Student: The target is a DUF1993 domain-containing protein from Novosphingobium, possibly just one domain of it, and the binder is a 76-residue minibinder.

Target sequence: MQYADFAFTTFRNMLAMTIHLIAKAEEAGKGADLLDARLAEDMFPLARQITIVGWQVNDMLNRCAGTQFAQAEDDPRTLAEGRDYLASVGARLEGIDAGACAAEDQTIGFDLPMGIGFELTAGQYVRDWAIPQFYFHVMTIYAILRSQGVDLGKRDYVPYMMQYLKPGSTLG

Starting binder: MKLDKEAKKLKKEFMKLLKKLAKKKSKKLARLYLLDFAIDLDNDIKTMKDPKKKNKAIRKQFKIFIKRVKKAIKKN

A model of the two together, with the target as the first chain:
Amino acid sequence: MQYADFAFTTFRNMLAMTIHLIAKAEEAGKGADLLDARLAEDMFPLARQITIVGWQVNDMLNRCAGTQFAQAEDDPRTLAEGRDYLASVGARLEGIDAGACAAEDQTIGFDLPMGIGFELTAGQYVRDWAIPQFYFHVMTIYAILRSQGVDLGKRDYVPYMMQYLKPGSTLG
Amino acid sequence: MKLDKEAKKLKKEFMKLLKKLAKKKSKKLARLYLLDFAIDLDNDIKTMKDPKKKNKAIRKQFKIFIKRVKKAIKKN
């Protein structure tokens, strides 16, 4: 189940990171009006970006692990709601054994509006759709918050890299 | 998906513009713009249950992409 282990680790790390970004926005005194901020007039606002991030993880769990988690019905109305929503998705992920996921070559199908549909394997779905979609919206959250004056850097994006420091690094 | 009157009108305009784009540039490019629309529309409406809210989002997305396709038709 290498595809599932990779996906679970990725989603776990990056959900925790995204929750951390929202928490930093809250600590900086940002209010609910931040949820309307967007990088371009025709791109989704912060609230929608948060919803899609959680939605994509739930979708992967339902398709690959056979769960039936309900998807969010509305966008968060406060930063705290957004943070709590992503935390709830993270808890769902922690409750599922990646080893119980479908075989990498199992066929998955899904449809988009306007009569567009895809058929691909679970491995292809994770690699080519779920993870790319997830990262697009995670990065957009980072970019929106940074553009709105939240003090963010790569230290906030990949803090877990501290665990891999080589012996003798000046930071320890 | 169940479209209201305005959304049906916008869909008709959008599809006409996609056909024009296909003729002026390529079928491949028109298909990519349709895919772009479908992904964004899906992301906008997939968590909505209220039909009125859903149709508002549908109309919004058509208006956005009508602008994008018009721009693409004019680009050299």

What is the site like?

Tutor: The binder's second helix lies across two target regions. One is a hydrophobic stretch including Leu112, Pro113, Met114 and Ile116. The other mixes Phe44, Ile52 and Trp55 with charged Arg48 and Glu73. All structures here come from models, and effects on binding are predicted from them, not measured. Each trial alters the best design so far, called the template.

Student: What does A38P do?

Tutor: It ranks lower than the starting design. Binder Ala38 rests against target Leu112 and Pro113. Proline keeps Leu112 and trades Pro113 for Ile116, while binder Leu34 loses target Met114 and Ile116. Proline lacks the amide hydrogen a helix needs, so distortion may outweigh the contacts gained elsewhere.

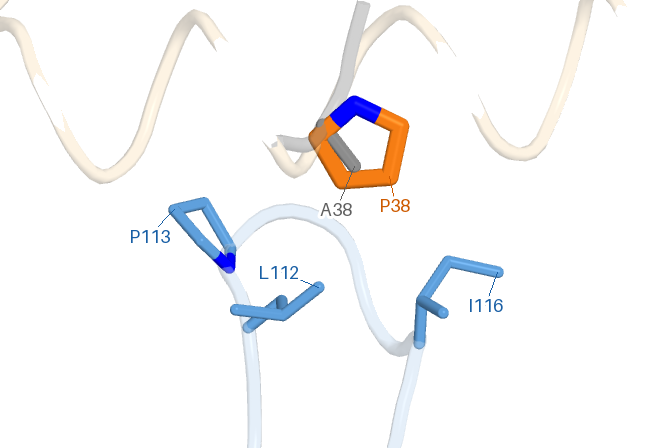
A38P, with the old side chain in gray, the new one in orange, and target Leu112, Pro113 and Ile116 in blue. Dashes in these pictures mark polar contacts in a single prediction; the text goes by what most predictions agree on, which may be fewer bonds.

Student: And L41Y?

Tutor: That ranks far lower. Leu41, on the binder's second helix, sits against target Pro113, but with tyrosine the binder cannot be placed reliably. The larger, more polar ring may not fit, though there are no dependable contacts to confirm that.

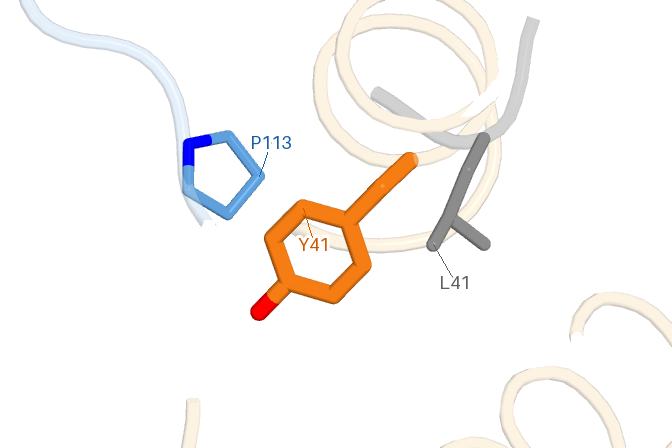
L41Y beside target Pro113.

Student: What about L35R?

Tutor: It also ranks far lower. Binder Leu35 only grazes target Leu112, Ile116 and Phe118, yet arginine leaves the binding arrangement uncertain. A charge is probably costly beside this hydrophobic patch.

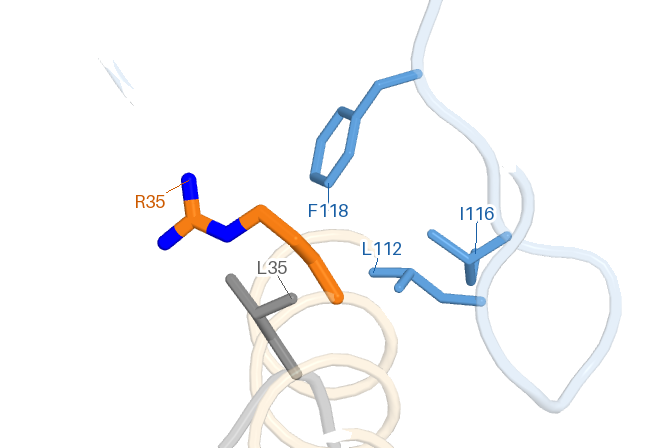
L35R near target Leu112, Ile116 and Phe118.

Student: How do D42W and T47S fare together?

Tutor: The pair ranks lower. Binder Trp42 keeps the aspartate's contacts with target Leu112 and Pro113 and adds Trp129. Binder Ser47 gives up threonine's hydrogen bond to target Arg48, bonding to the Ala72 backbone and touching Trp55. Either substitution could be responsible.

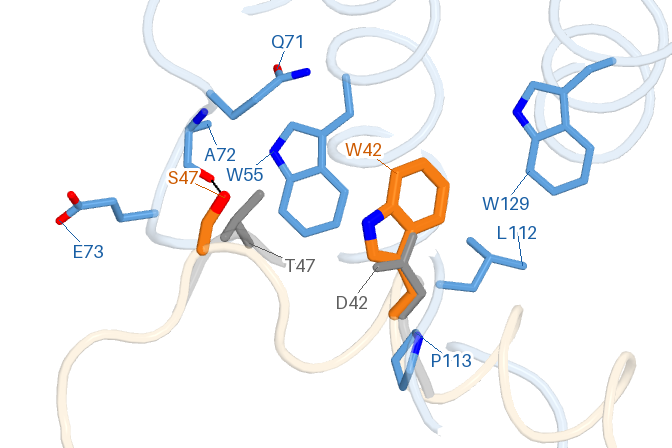
D42W and T47S with target Trp55, Ala72, Leu112, Pro113 and Trp129.

Student: What happens with N43Y?

Tutor: The design ranks higher and becomes the template. Binder Asn43 contacts target Phe44 and Ile52, with a backbone hydrogen bond to Arg48. Tyrosine keeps these, reaches Trp55 and hydrogen-bonds to Gln133. A ring tipped with a hydroxyl seems to suit a hydrophobic spot with a polar partner nearby. Binder Asp44 also exchanges its backbone hydrogen bond to target Arg48 for a salt bridge.

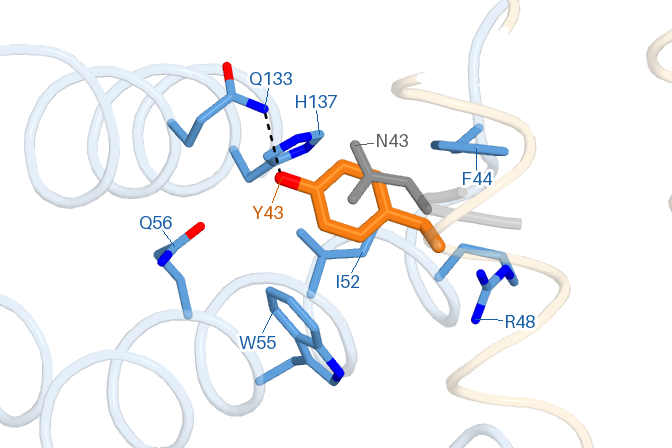
N43Y among target Phe44, Arg48, Ile52, Trp55 and Gln133.

Student: And L41D with I45P?

Tutor: These rank far below the new template. Binder Leu41 and Ile45 both lean on target Pro113. After the substitutions the binder shifts: its Asp41 meets target Ile52 and hydrogen-bonds to Gln133 and His137, while its Pro45 finds no consistent partner. The added charge, a disrupted helix or both could explain the move.

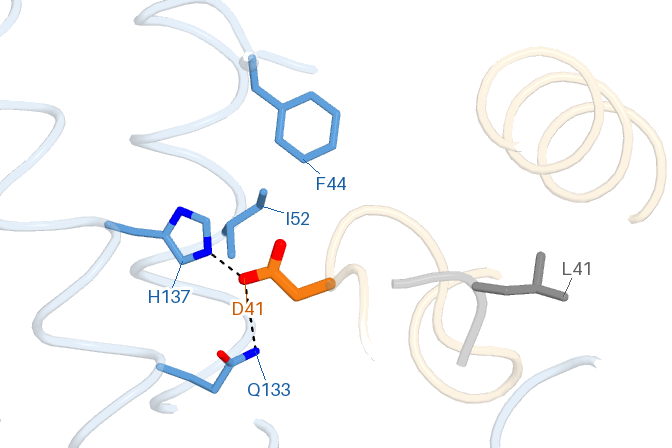
L41D, with the old binder laid onto the new pose, near target Ile52, Gln133 and His137.

Student: What do I39K and Y43I give?

Tutor: A lower rank. Binder Lys39 retains isoleucine's contact with target Trp129 and adds Gln133. Binder Ile43 still meets target Phe44 and Ile52, but loses Trp55 and the hydrogen bonds to Arg48 and Gln133. That fits tyrosine being valuable, although the lysine may share the blame.

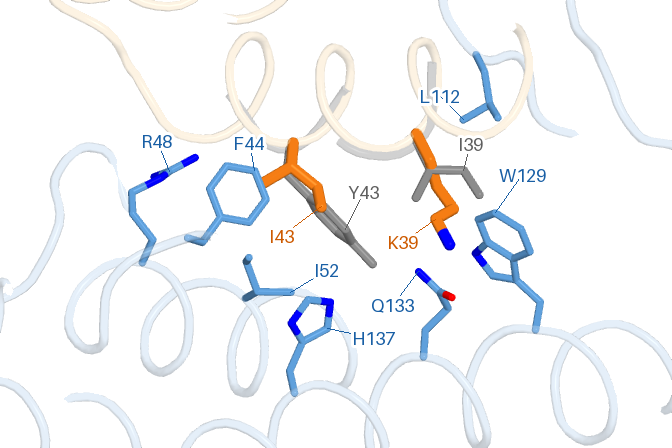
I39K and Y43I with target Phe44, Ile52, Trp129 and Gln133.

Student: How about K11Q with K49Y?

Tutor: This trial ranks lower. On the binder's first helix, Lys11 lies against target Met114, which glutamine hardly reaches. In the binder's loop, Tyr49 preserves lysine's packing and backbone hydrogen bond with target Glu73, but cannot form its salt bridge. Either loss might matter.

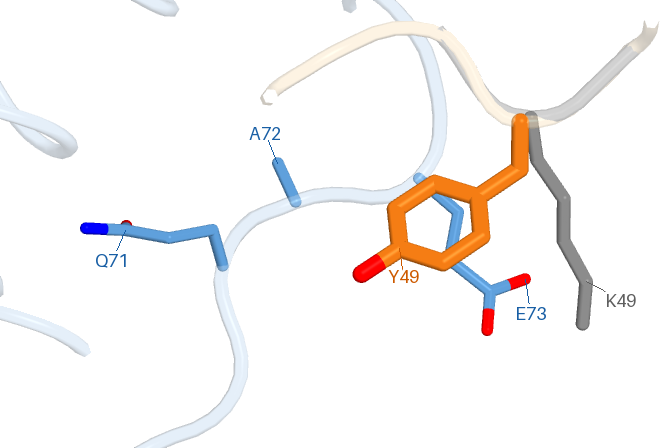
K49Y beside target Gln71, Ala72 and Glu73.

Student: And K11Y with K46L?

Tutor: Again the design ranks lower. Like the lysines they replace, binder Tyr11 touches target Met114 and binder Leu46 touches target Trp55. Leucine even removes a positive charge close to target Arg63. The cost may lie elsewhere, since binder Leu35 loses target Phe118 and binder Tyr43 loses its backbone bond to target Arg48.

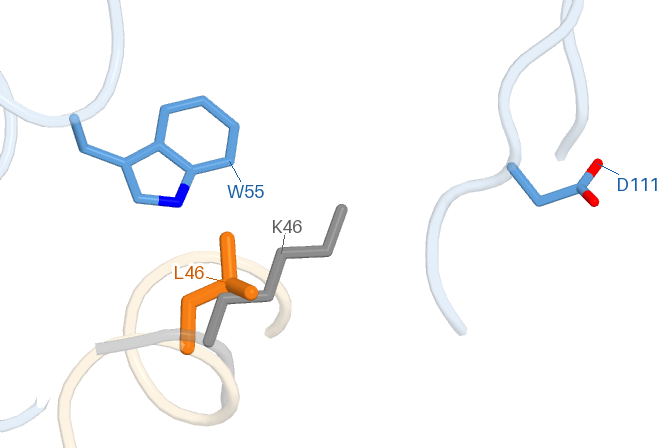
K46L with target Trp55 and Asp111.

Student: What does M48V change?

Tutor: The rank is about the same, so the template stays. Met48, in the binder's loop, lies against target Arg48, whereas valine only brushes Arg48 and Glu73. The methionine contact appears dispensable.

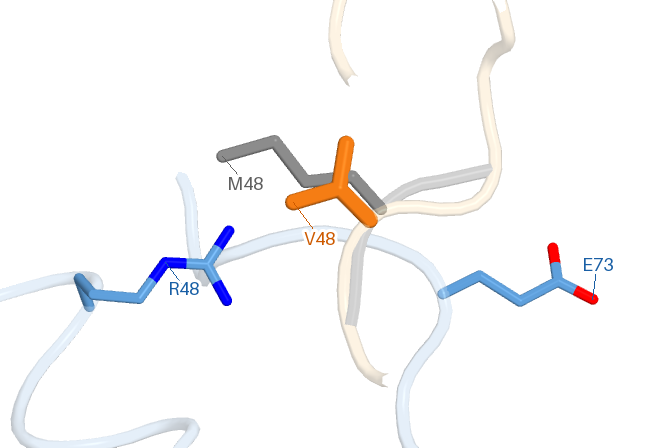
M48V near target Arg48 and Glu73.

Student: What about L41F with R68L?

Tutor: Together they rank lower. Binder Phe41 keeps leucine's contact with target Pro113 and adds Met114. On the binder's third helix, Arg68 makes a salt bridge to target Asp42 and a hydrogen bond to its backbone, and leucine can do neither. That is a plausible cause, but so is a bulky ring at position 41, given the L41Y result.

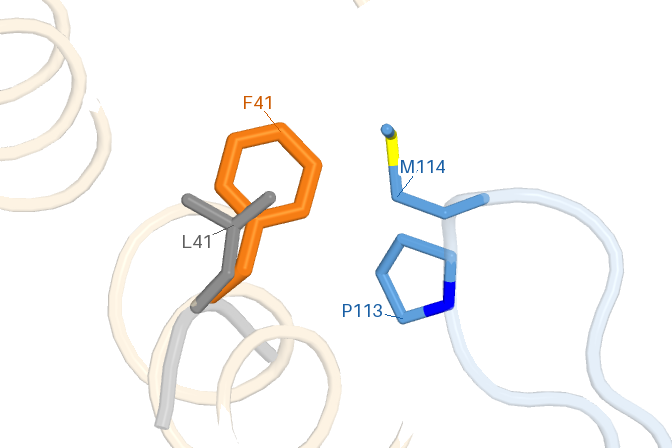
L41F beside target Pro113 and Met114.

Student: How does Q61E do?

Tutor: It comes out roughly level and is not kept. Whether glutamine or glutamate, this residue on the binder's third helix only skims target Phe44, so the charge probably has little to act on.

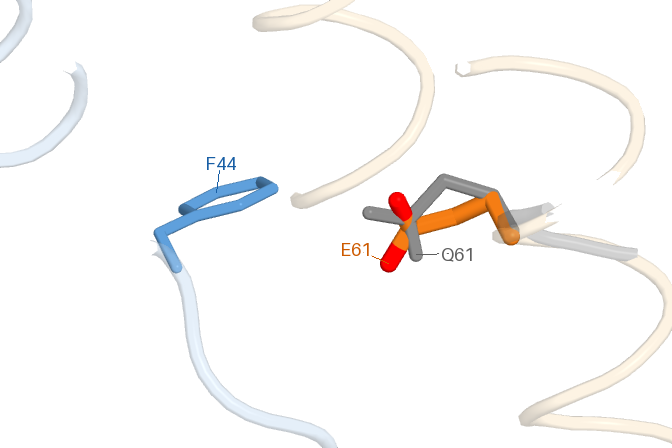
Q61E near target Phe44.

Student: And K46S?

Tutor: The rank hardly moves, and lysine stays. Binder Ser46 replaces packing against target Trp55 with a hydrogen bond to it and removes the like charge near target Arg63. These effects may cancel, or each may be small.

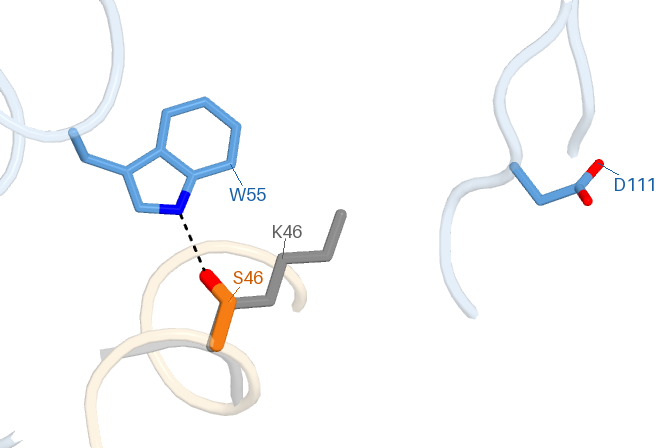
K46S with target Trp55 and Asp111.

Student: What comes of F37I with Q61M?

Tutor: They rank about even with the template, and neither is carried forward. Binder Ile37 largely gives up phenylalanine's contact with target Met114, although binder Phe14, Leu41 and Phe62 now reach that residue. Binder Met61 settles against target Phe44, which glutamine only skims. The gains may offset the losses.

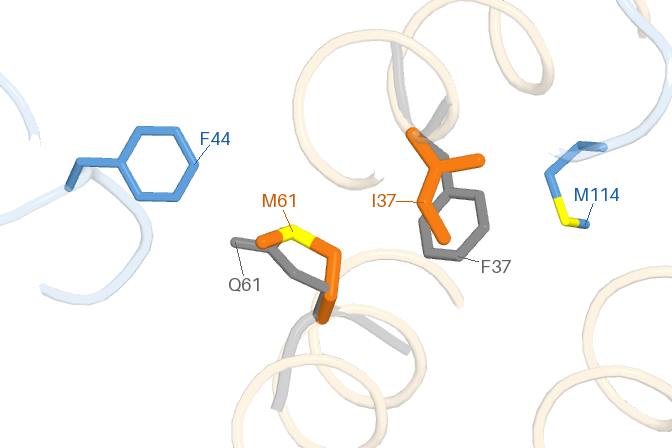
F37I and Q61M with target Phe44 and Met114.

Student: What about D44E with T47I?

Tutor: This pair ranks higher, and both enter the template. Binder Glu44 keeps aspartate's packing with target Phe44 and its salt bridge to Arg48. Binder Thr47 hydrogen-bonds to target Arg48 and touches Thr51 and Trp55. Isoleucine forfeits that bond but nestles against Arg48, Thr51, Trp55 and Asp74. Broader nonpolar packing could explain the gain, but neither substitution is tested alone.

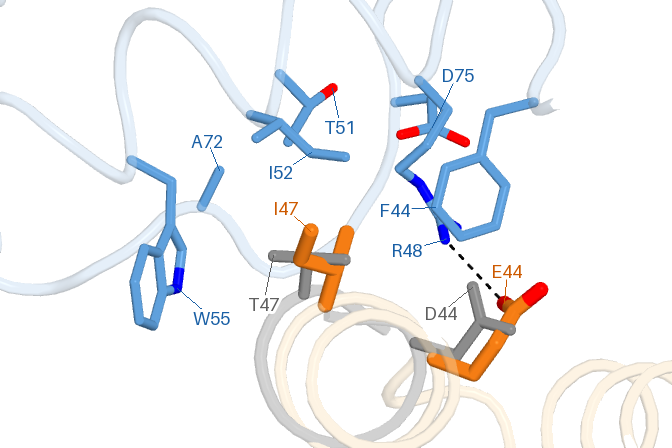
D44E and T47I among target Phe44, Arg48, Thr51 and Trp55.

Student: How do K46H and K53R compare with that?

Tutor: They rank about the same, leaving the template as it is. Binder His46 avoids lysine's charge near target Arg63 but scarcely reaches Trp55. On the binder's third helix, Arg53 forms a salt bridge with target Asp74, which Lys53 only brushes in the template.

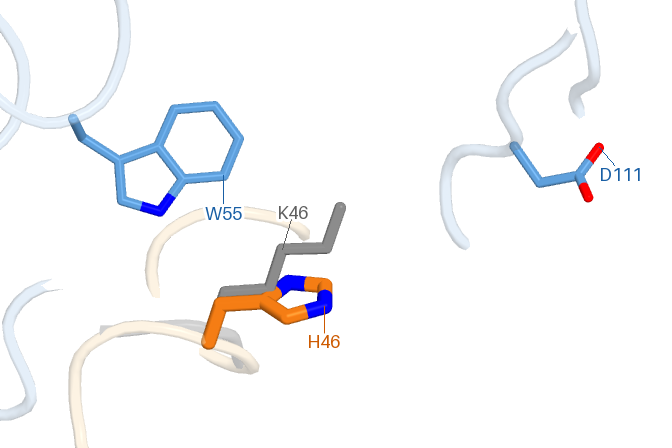
K46H with target Trp55 and Asp111.

Student: And K53R alone?

Tutor: The rank is essentially unchanged, so it is not adopted. Binder Arg53 again turns a faint contact with target Asp74 into a salt bridge, perhaps one that water competes with. This suggests K46H is close to neutral too.

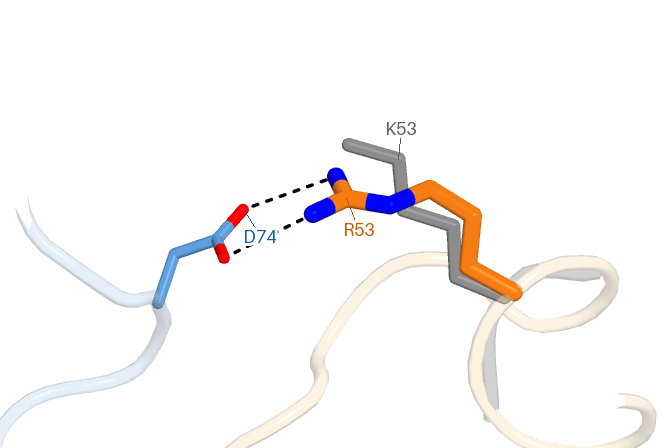
K53R beside target Asp74.

Student: Which design is best overall?

Tutor: The one carrying N43Y, D44E and T47I. It ranks higher than the start, and its interface is predicted with confidence.

Final binder: MKLDKEAKKLKKEFMKLLKKLAKKKSKKLARLYLLDFAIDLDYEIKIMKDPKKKNKAIRKQFKIFIKRVKKAIKKN

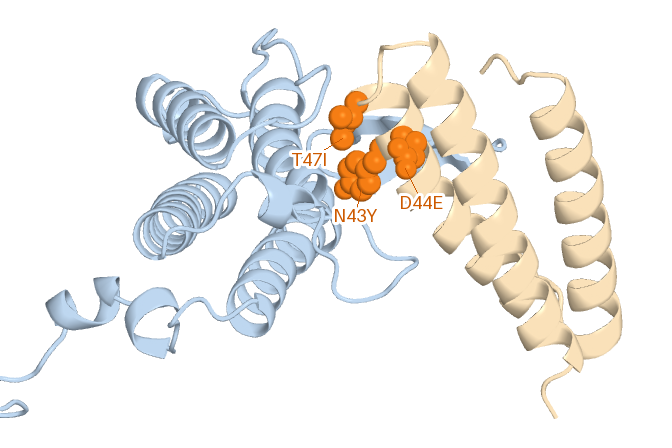
The final complex, with the target in pale blue, the binder in pale orange and the side chains changed by N43Y, D44E and T47I as orange spheres.

Student: So what does this target want from a binder?

Tutor: The predictions favor an intact second helix carrying most of the interface. The clearest preference is binder Tyr43, whose ring meets target Phe44, Ile52 and Trp55 and which hydrogen-bonds to Gln133. Alongside it they favor the combination of Glu44, paired with target Arg48, and hydrophobic Ile47, against target Thr51 and Trp55. Facing the target's hydrophobic stretch from Leu112 to Phe118, they favor keeping leucine at binder positions 35 and 41.

Binder Lys49 and Arg68, which pair with target Glu73 and Asp42, seem worth retaining, though that evidence comes from paired substitutions. Binder positions 46, 48, 53 and 61 look more tolerant. The predictions argue against proline in the second helix, arginine at 35, and aromatic or charged side chains at 41, most clearly tyrosine.